Designing an antibody against a carboxymuconolactone decarboxylase family protein

The target, a carboxymuconolactone decarboxylase family protein from Actinomycetota: MDQASSEQSSSTGQEITEAQARAARRTRGIERMSEIYNFEVGDGPGDFYGYTLEHLFGDIWERPGLSLRDRRLLLIGLMVADGLSDTLQVQLDSCLDKGDLSADDLEEIVVFLSHYAGWPKGAGLNNQVSTAIGRHNKKLAKQAEES

The starting antibody, with VH and VL each numbered sequentially: VH: EVQLVQSGPELKKPGASVKVSCKASGYTYTVRFMNWVRQAPGQGLEWMGWINISTSQTTYADDFKGRFVFSLDTSVSTAYLQISSLKAEDTAVYYCERRVLESNWGQGTLVTVSS VL: DIQVTQSPSSLSASVGDRVTITCITSTDIFAFLNWYQQKPGKVPKLLISGAEILQPGVPSRFSGSGSGTDFTLTISSLQPEDVATYYCLQQYRKLHTFGQGTKVEIK

Structure prediction before any mutation:
Amino acid sequence: MDQASSEQSSSTGQEITEAQARAARRTRGIERMSEIYNFEVGDGPGDFYGYTLEHLFGDIWERPGLSLRDRRLLLIGLMVADGLSDTLQVQLDSCLDKGDLSADDLEEIVVFLSHYAGWPKGAGLNNQVSTAIGRHNKKLAKQAEES
Amino acid sequence: EVQLVQSGPELKKPGASVKVSCKASGYTYTVRFMNWVRQAPGQGLEWMGWINISTSQTTYADDFKGRFVFSLDTSVSTAYLQISSLKAEDTAVYYCERRVLESNWGQGTLVTVSS
Amino acid sequence: DIQVTQSPSSLSASVGDRVTITCITSTDIFAFLNWYQQKPGKVPKLLISGAEILQPGVPSRFSGSGSGTDFTLTISSLQPEDVATYYCLQQYRKLHTFGQGTKVEIK
């Protein structure tokens, strides 16, 4: 039995090409990454930035299975263990600014991770947490003064 | 089409205050950050800082910490730059700018500070 | 703060000439550098983002290159409508910095 095409395309409307769909995901990835890091993220060239913006931030971070808070906790643990101090500082500052983790939460994380990652890495984390809390408190004080 | 429309030119005396507005119009997309940029007469562009539209959190370049305050009124889709204790050196064109989807600049607001 | 040194501060060239403008940053900013064009009396316009990504509607004679600390804007064949001041902007994380600008004129 020959089915004469039940497949109808939306040929009367605009079709979104794969290139247009990728560009939309890239724009959304920039917006999402900027939201998560709490600063305006720029675009970048090549496949690394393409996968970072279009897939990691445009899709993976949008998955419903873990909260923003959960994902930050996973990343903080990973970055402490791998010694990725620059990227760790971005997470610490942004989580406080976004309110995903409190200063008290970060102090508990220092205690906990010092016992699992070891005291030299815990000391590094403690210094970075203290720096992030200090910056955040200065921002709060300035906002209260400007109100 | 997206537009950023700024308030008109201001003439002020030293010591006064000014509030420049930047209204977003003609669009229905989410705006995350508004940047402010200064250009003194005959000079280059200076990035002043940004305000996060969603959280009202601000970041200022070092030279603009103090007398310069960014704020929002989201009910009218408007960002503000307030400058207190005006000095002659504050004479400049002040731009608002967004970068997310495409670079979009306000037309600029000339603030003139003279006695 | 990341310093940005843009050179030259001004240049004069003939129509059809290749023009090169450079920005050097005080620290590694990877590829987070933009190029802007400002024509006299006009607002700035983004030409290139992410060091080398040409914006829609920008003529293909404009190109950008570089990463790390050294960046270049090239106009392969200068046209009369390219008379403007060009600025780079480093956009690495929270604090941004414009270069001082390069004024381009036609001889």
């Amino acid at each position: 039995m020959d089915q004469a095409s039940s497949e109808q395309s939306s040929s009367t409307g605009q079709e979104i090409t794969e290139a247009q769909a990728r560009a939309a995901r890239r724009t959304r990835g920039i917006e999402r990454m900027s939201e998560i890091y709490n600063f305006e993220v720029g675009d970048g060239p090549g496949d690394f930035y393409g996968y970072t913006l279009e897939h990691l931030f445009g899709d993976i971070w949008e998955r419903p299975g873990l909260s923003l808070r959960d994902r930050r906790l996973l990343l903080i643990g990973l970055m402490v263990a791998d010694g990725l101090s620059d990227t760790l500082q971005v997470q610490l500052d942004s989580c406080l600014d976004k309110g995903d983790l409190s200063a008290d939460d970060l102090e508990e994380i220092v205690v906990f991770l010092s016992h699992y990652a070891g005291w030299p890495k815990g000391a590094g984390l403690n210094n970075q947490v203290s720096t992030a809390i200090g910056r955040h408190n200065k921002k709060l004080a300035k906002q209260a003064e400007e109100s | 089409e997206v537009q950023l429309v700024q308030s008109g030119p201001e003439l002020k005396k030293p010591g006064a205050s000014v509030k420049v507005s930047c209204k977003a119009s003609g669009y229905t997309y989410t705006v995350r950050f508004m940047n402010w940029v200064r250009q003194a007469p005959g000079q280059g562009l200076e990035w002043m800082g940004w305000i996060n539209i969603s959280t009202s959190q601000t970041t200022y370049a070092d030279d603009f910490k103090g007398r310069f305050v960014f704020s929002l009124d989201t009910s009218v889709s408007t960002a503000y730059l307030q400058i207190s204790s005006l000095k002659a050196e504050d004479t400049a064109v002040y731009y608002c700018e967004r970068r997310v989807l495409e670079s979009n600049w306000g037309q600029g607001t000339l603030v003139t500070v003279s006695s | 703060d990341i310093q940005v040194t843009q050179s030259p501060s001004s240049l004069s060239a003939s129509v059809g000439d290749r023009v090169t403008i450079t920005c050097i940053t005080s620290t590694d900013i990877f590829a987070f550098l933009n190029w802007y064009q400002q024509k006299p009396g006009k607002v700035p316009k983004l030409l290139i983002s992410g060091a080398e990504i040409l914006q829609p509607g920008v003529p293909s004679r404009f190109s950008g290159s570089g990463s790390g600390t050294d960046f270049t804007l090239t106009i392969s064949s200068l046209q009369p409508e390219d008379v403007a001041t060009y600025y780079c902007l480093q956009q690495y994380r929270k604090l941004h910095t414009f270069g001082q600008g390069t004024k381009v004129e036609i001889k």

All structures and binding effects described here were predicted by computation, and none was measured in a laboratory.

1. The first candidate changed VH tryptophan 50 to arginine and VL isoleucine 53 to tyrosine. Predicted affinity was much lower than for the starting design, which remained the template. Trp50 had rested against target Phe39, and Ile53 against the target's Asp43–Pro45 loop. The candidate could not be placed reliably, but trading an aromatic partner of Phe39 for a charge was plausibly costly.

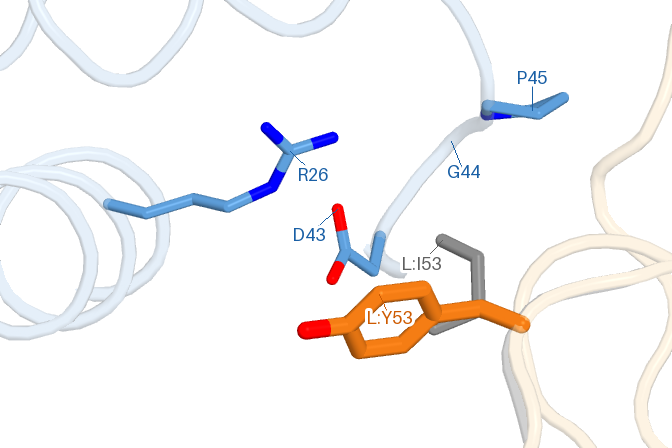
VL isoleucine 53 to tyrosine, overlaid on the template's pose near target Asp43, Gly44 and Pro45, with the old side chain gray, the new one orange and target residues blue. Dashes in these pictures mark polar contacts in a single prediction; the text counts only contacts that most of the models share.

2. With VL phenylalanine 30 to leucine and VL glycine 50 to aspartate, the candidate was expected to be a much weaker binder. Phe30 had only grazed target Tyr49, and Gly50 the Asp43–Pro45 loop. No dependable pose emerged, although aspartate might have crowded that loop or repelled Asp43.

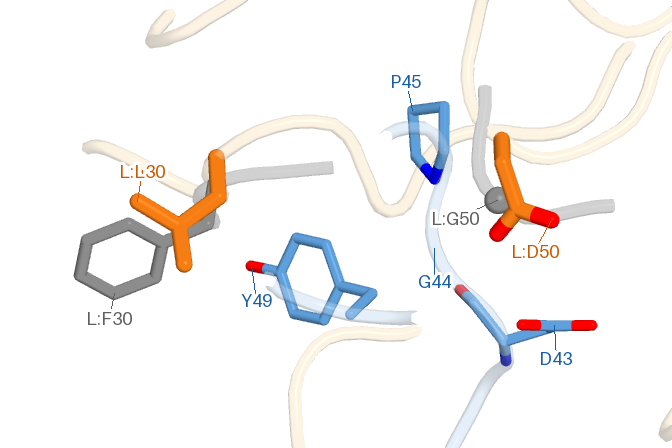
VL glycine 50 to aspartate and phenylalanine 30 to leucine, with target Asp43, Gly44, Pro45 and Tyr49.

3. This candidate combined VH arginine 99 to lysine, VL isoleucine 53 to leucine and VL lysine 94 to asparagine. Predicted affinity was about unchanged, and the template stayed. Lys99 preserved the salt bridge to target Glu40, and Leu53 covered the same loop as isoleucine. Asn94 still touched target Phe39 but gave up both a salt bridge to Asp97 and an unfavorable proximity to Lys139, changes that may have offset each other.

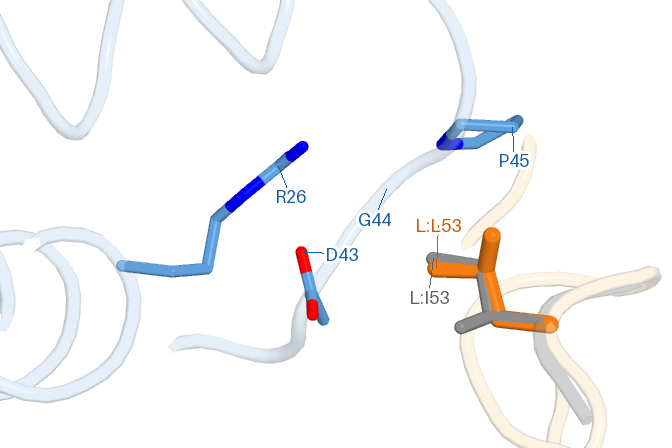
VL isoleucine 53 to leucine, with target Arg26, Asp43, Gly44 and Pro45.

4. VH phenylalanine 33 to serine, VH glutamine 57 to asparagine and VL glutamine 91 to tyrosine together gave much lower predicted affinity. Phe33 had lain against target Ser34, Asn38, Phe39 and Glu40, a surface that serine would be too small to cover. Gln57 had hydrogen-bonded to target Asn38 and the Asp97 backbone, and Gln91 to the Glu40 backbone. The new pose was too uncertain to show which contacts survived.

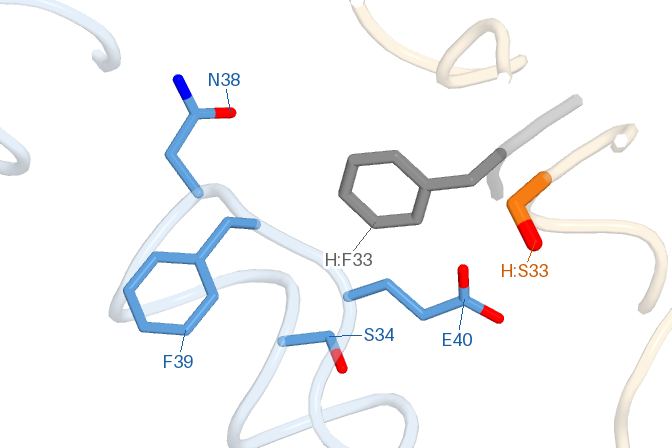
VH phenylalanine 33 to serine, with target Ser34, Asn38, Phe39 and Glu40.

5. A candidate carrying VH threonine 30 to isoleucine and VH phenylalanine 33 to tyrosine was expected to be a far weaker binder, and it lacked a trustworthy pose. Thr30 had merely brushed target Glu31. Phe33 was closely surrounded, so perhaps even an added hydroxyl did not fit, though the two mutations were not separated.

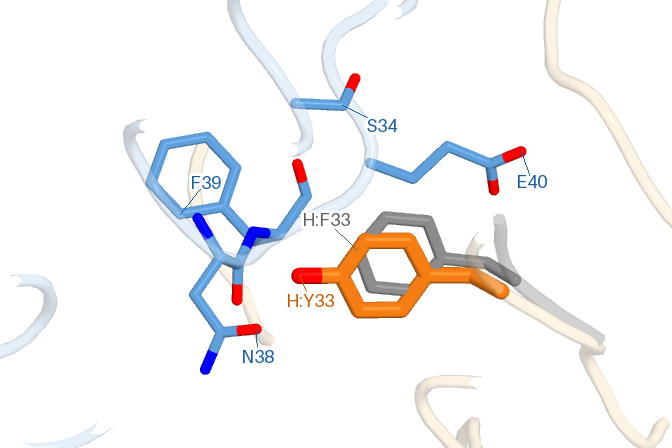
VH phenylalanine 33 to tyrosine, overlaid on the template's pose beside target Ser34, Asn38, Phe39 and Glu40.

6. VL lysine 94 to tyrosine, made alone, gave higher predicted affinity, and this candidate became the template. Tyrosine kept the contact with target Phe39 and removed the positive charge near target Lys139. The salt bridge to target Asp97 disappeared, as did a hydrogen bond from VL Arg93 to the target's Asp86 backbone. Since asparagine had also removed the charge, without a gain in candidate 3, aromatic packing against Phe39 probably contributed.

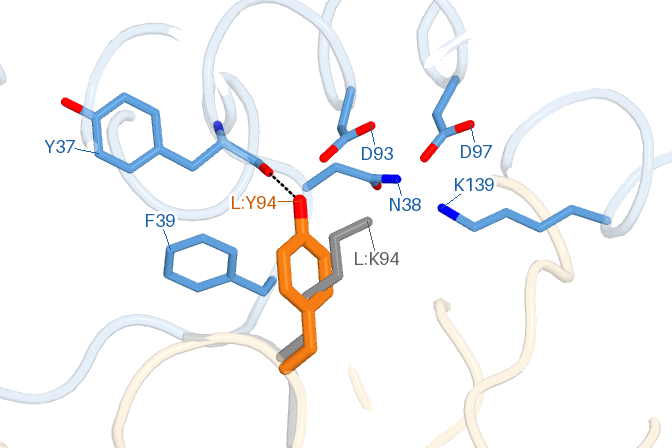
VL lysine 94 to tyrosine, with target residues including Phe39, Asp97 and Lys139.

7. After VH valine 31 to lysine, predicted affinity was essentially the same, so the mutation was not kept. Valine had made no lasting contact, while lysine brought a like charge near target Arg32. The antibody's own VH Arg32 gained a salt bridge to target Glu31, and VH Arg99 lost a backbone hydrogen bond to target Glu40. These effects may have balanced.

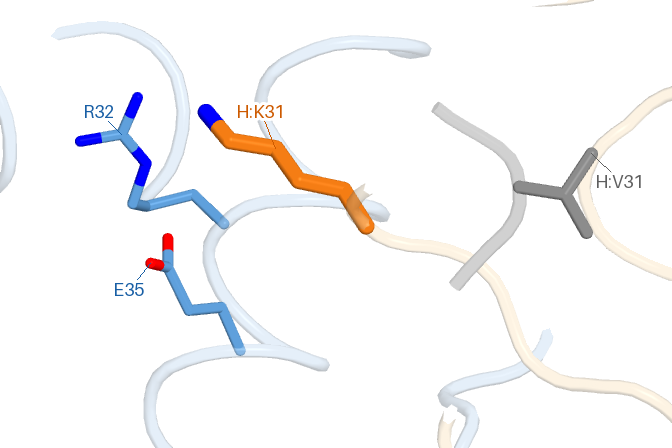
VH valine 31 to lysine near target Arg32 and Glu35, with the template overlaid on the new pose.

8. VH isoleucine 53 to glycine was paired with VH leucine 101 to threonine. The candidate was expected to be a stronger binder and became the template. Neither residue at position 53 touched the target steadily. Leu101 had contacted target Thr27 and Glu31, whereas the smaller, more polar threonine met only Thr27. VH Arg32 and Arg99 changed contacts just as in candidate 7, where predicted affinity had not moved, so the contacts did not readily explain the gain.

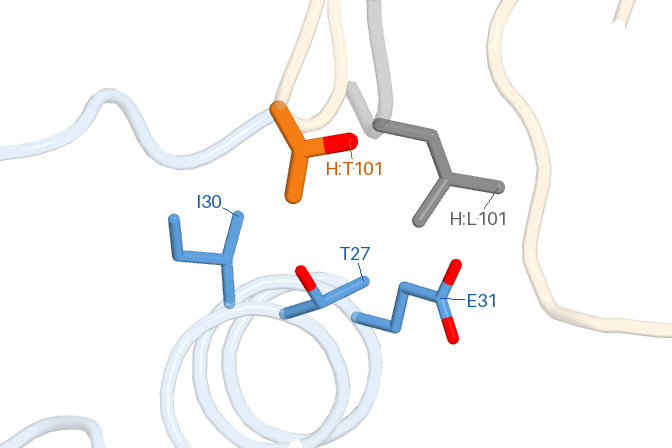
VH leucine 101 to threonine, with target Thr27, Ile30 and Glu31.

9. The mutations here were VH phenylalanine 33 to glutamine, VH serine 54 to tyrosine and VL serine 49 to asparagine. Predicted affinity was far lower, and the binding position was unresolved. Ser54 and Ser49 had only skimmed target Lys98 and Asp43, respectively. Losing the well-packed Phe33 ring was a likely cause, though the larger replacements for the serines might also have interfered.

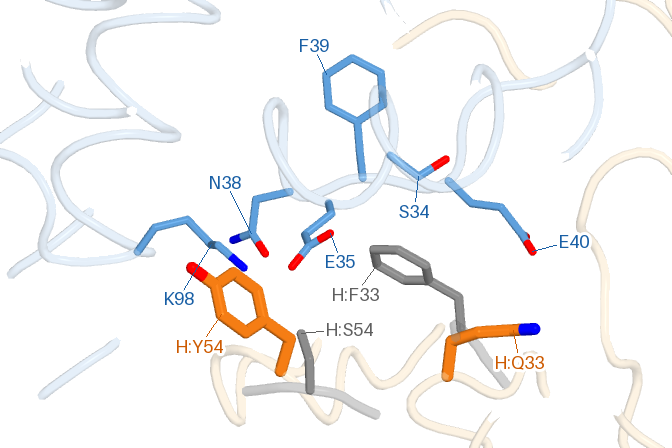
VH phenylalanine 33 to glutamine and serine 54 to tyrosine, overlaid on the template's pose near target Ser34, Asn38, Phe39, Glu40 and Lys98.

10. VH arginine 99 to serine with VL glutamine 91 to tyrosine lowered predicted affinity. Serine hardly reached target Glu40, and the salt bridge vanished. Tyr91, replacing a glutamine now only marginally in contact, leaned on target Gly42 and hydrogen-bonded to the Asp43 backbone. Among other rearrangements, VH Arg32 lost its salt bridge to target Glu31. The new contacts apparently could not repay the lost charge pairs.

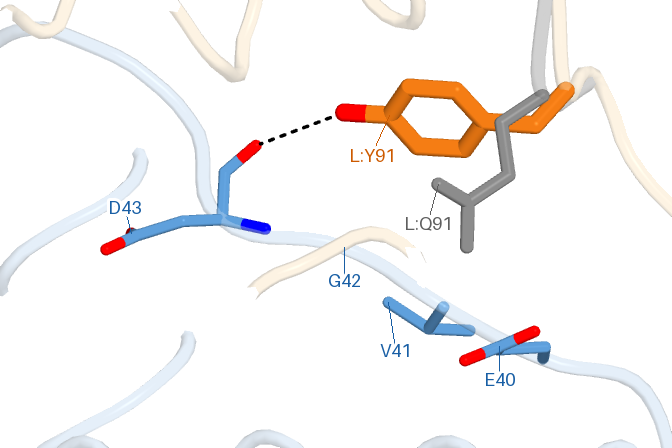
VL glutamine 91 to tyrosine, with target Glu40, Val41, Gly42 and Asp43.

11. Combining VH threonine 55 to asparagine, VL arginine 93 to methionine and VL tyrosine 94 to glycine produced a candidate expected to be a weaker binder. Asn55 turned a glancing contact with target Asn38 into a hydrogen bond. Met93 still lay against target Phe39 and Val90 but could not form the salt bridge that arginine made to Asp86 in this template, and Gly94 left Phe39 almost untouched. The VL losses probably outweighed the new bond.

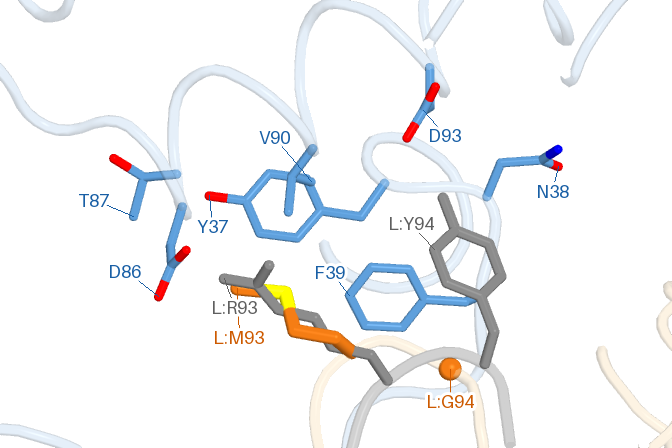
VL arginine 93 to methionine and tyrosine 94 to glycine, with target residues including Phe39, Asp86 and Val90.

12. This candidate carried VH arginine 32 to asparagine, VH asparagine 52 to glycine and VL arginine 93 to methionine. Its predicted affinity was much lower. These positions lost, respectively, the salt bridge to target Glu31, the hydrogen bond to Asn38 and the salt bridge to Asp86. VH Gln57 also released the target's Asp97 backbone. New hydrogen bonds to target Lys98 and Glu40 seemingly did not compensate.

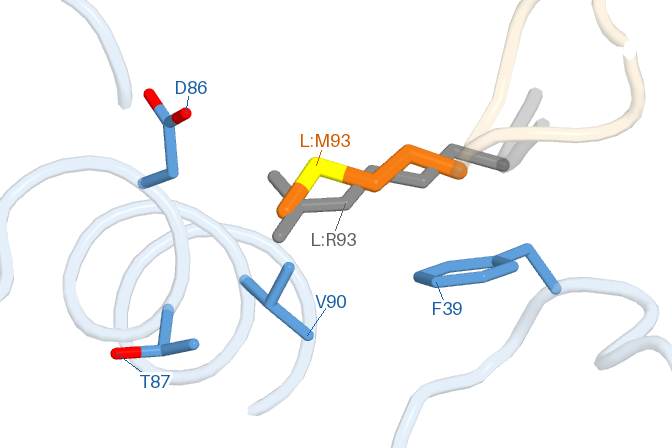
VL arginine 93 to methionine, with target Phe39, Asp86, Thr87 and Val90.

13. Three VH mutations came together: valine 31 to lysine, arginine 32 to asparagine and threonine 55 to asparagine. Predicted affinity was higher, making this the template. Lys31 exchanged valine's contact with target Glu35, present in the outgoing template, for a position near target Arg32. Asn32 hydrogen-bonded to target Glu31 in place of the salt bridge, and Asn55 bonded to target Asn38. VH Val100 and Thr101 settled against target Thr27 and Arg26, while VH Phe33 and Arg99 lost some packing. Each mutation had appeared earlier without a gain, so the benefit may have depended on combining them while keeping VH Asn52, VL Arg93 and VL Tyr94.

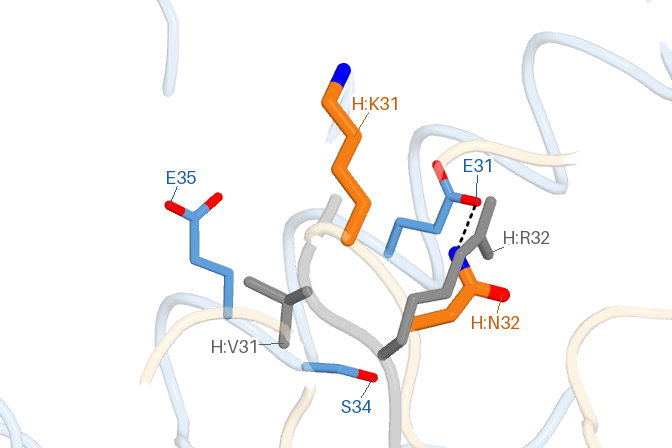
VH valine 31 to lysine and arginine 32 to asparagine, with target Glu31, Ser34 and Glu35.

14. With VH threonine 58 to asparagine, VL phenylalanine 32 to valine and VL glycine 50 to tyrosine, the candidate was expected to be a much weaker binder. Position 58 stayed clear of the target. Val32 lost phenylalanine's contacts with target Gly42, Asp43 and Tyr49. Tyr50 pressed against target Gly44, Pro45 and Tyr49, hydrogen-bonding to the last, but VH Arg99 lost its salt bridge to target Glu40. Moving the aromatic bulk may have shifted the whole loop's fit.

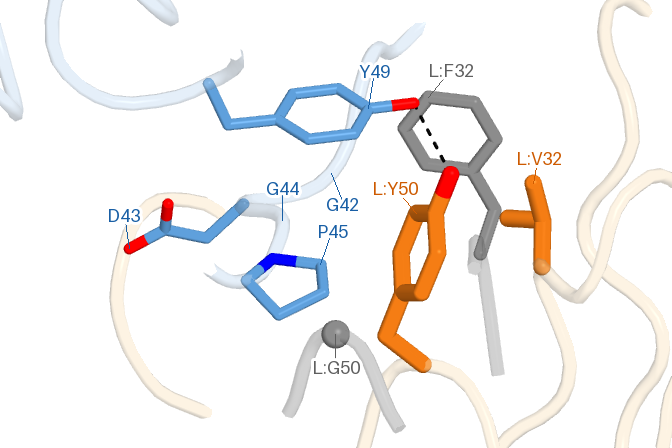
VL glycine 50 to tyrosine and phenylalanine 32 to valine, with the target's Gly42–Pro45 stretch and Tyr49.

Candidate 13 was the best overall, with a confidently modelled interface and much higher predicted affinity than the starting design. It carried the mutations from candidates 6, 8 and 13.

Its sequence: VH: EVQLVQSGPELKKPGASVKVSCKASGYTYTKNFMNWVRQAPGQGLEWMGWINGSNSQTTYADDFKGRFVFSLDTSVSTAYLQISSLKAEDTAVYYCERRVTESNWGQGTLVTVSS VL: DIQVTQSPSSLSASVGDRVTITCITSTDIFAFLNWYQQKPGKVPKLLISGAEILQPGVPSRFSGSGSGTDFTLTISSLQPEDVATYYCLQQYRYLHTFGQGTKVEIK

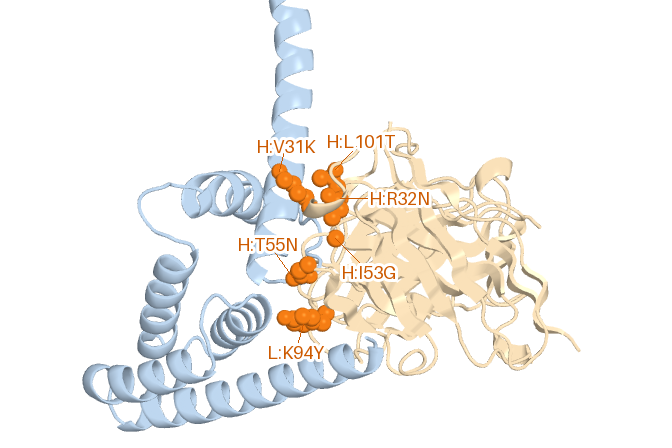
The final complex, with the target pale blue, the antibody pale orange and side chains differing from the start shown as orange spheres.

The predictions favored a binder built around the target's Asn38–Pro45 loop. Target Phe39 was best served by aromatic neighbors at VH 33, VH 50 and VL 94, and the tyrosine at VL 94 was the only gain traced to a single mutation. Target Glu40 called for a positive side chain at VH 99 and a hydrogen bond from VH Asn35, while target Asn38 suited amides at VH 52, 55 and 57. VL Arg93 offered both a long chain against target Phe39 and Val90 and a charge for Asp86. The far end of the loop favored phenylalanine at VL 32 and a branched hydrophobic residue at VL 53.

The changes to avoid were replacing VH Phe33, enlarging VL Gly50 and removing the charge at VH 99 or VL 93. Each consistently accompanied lower predicted affinity, although always alongside other mutations.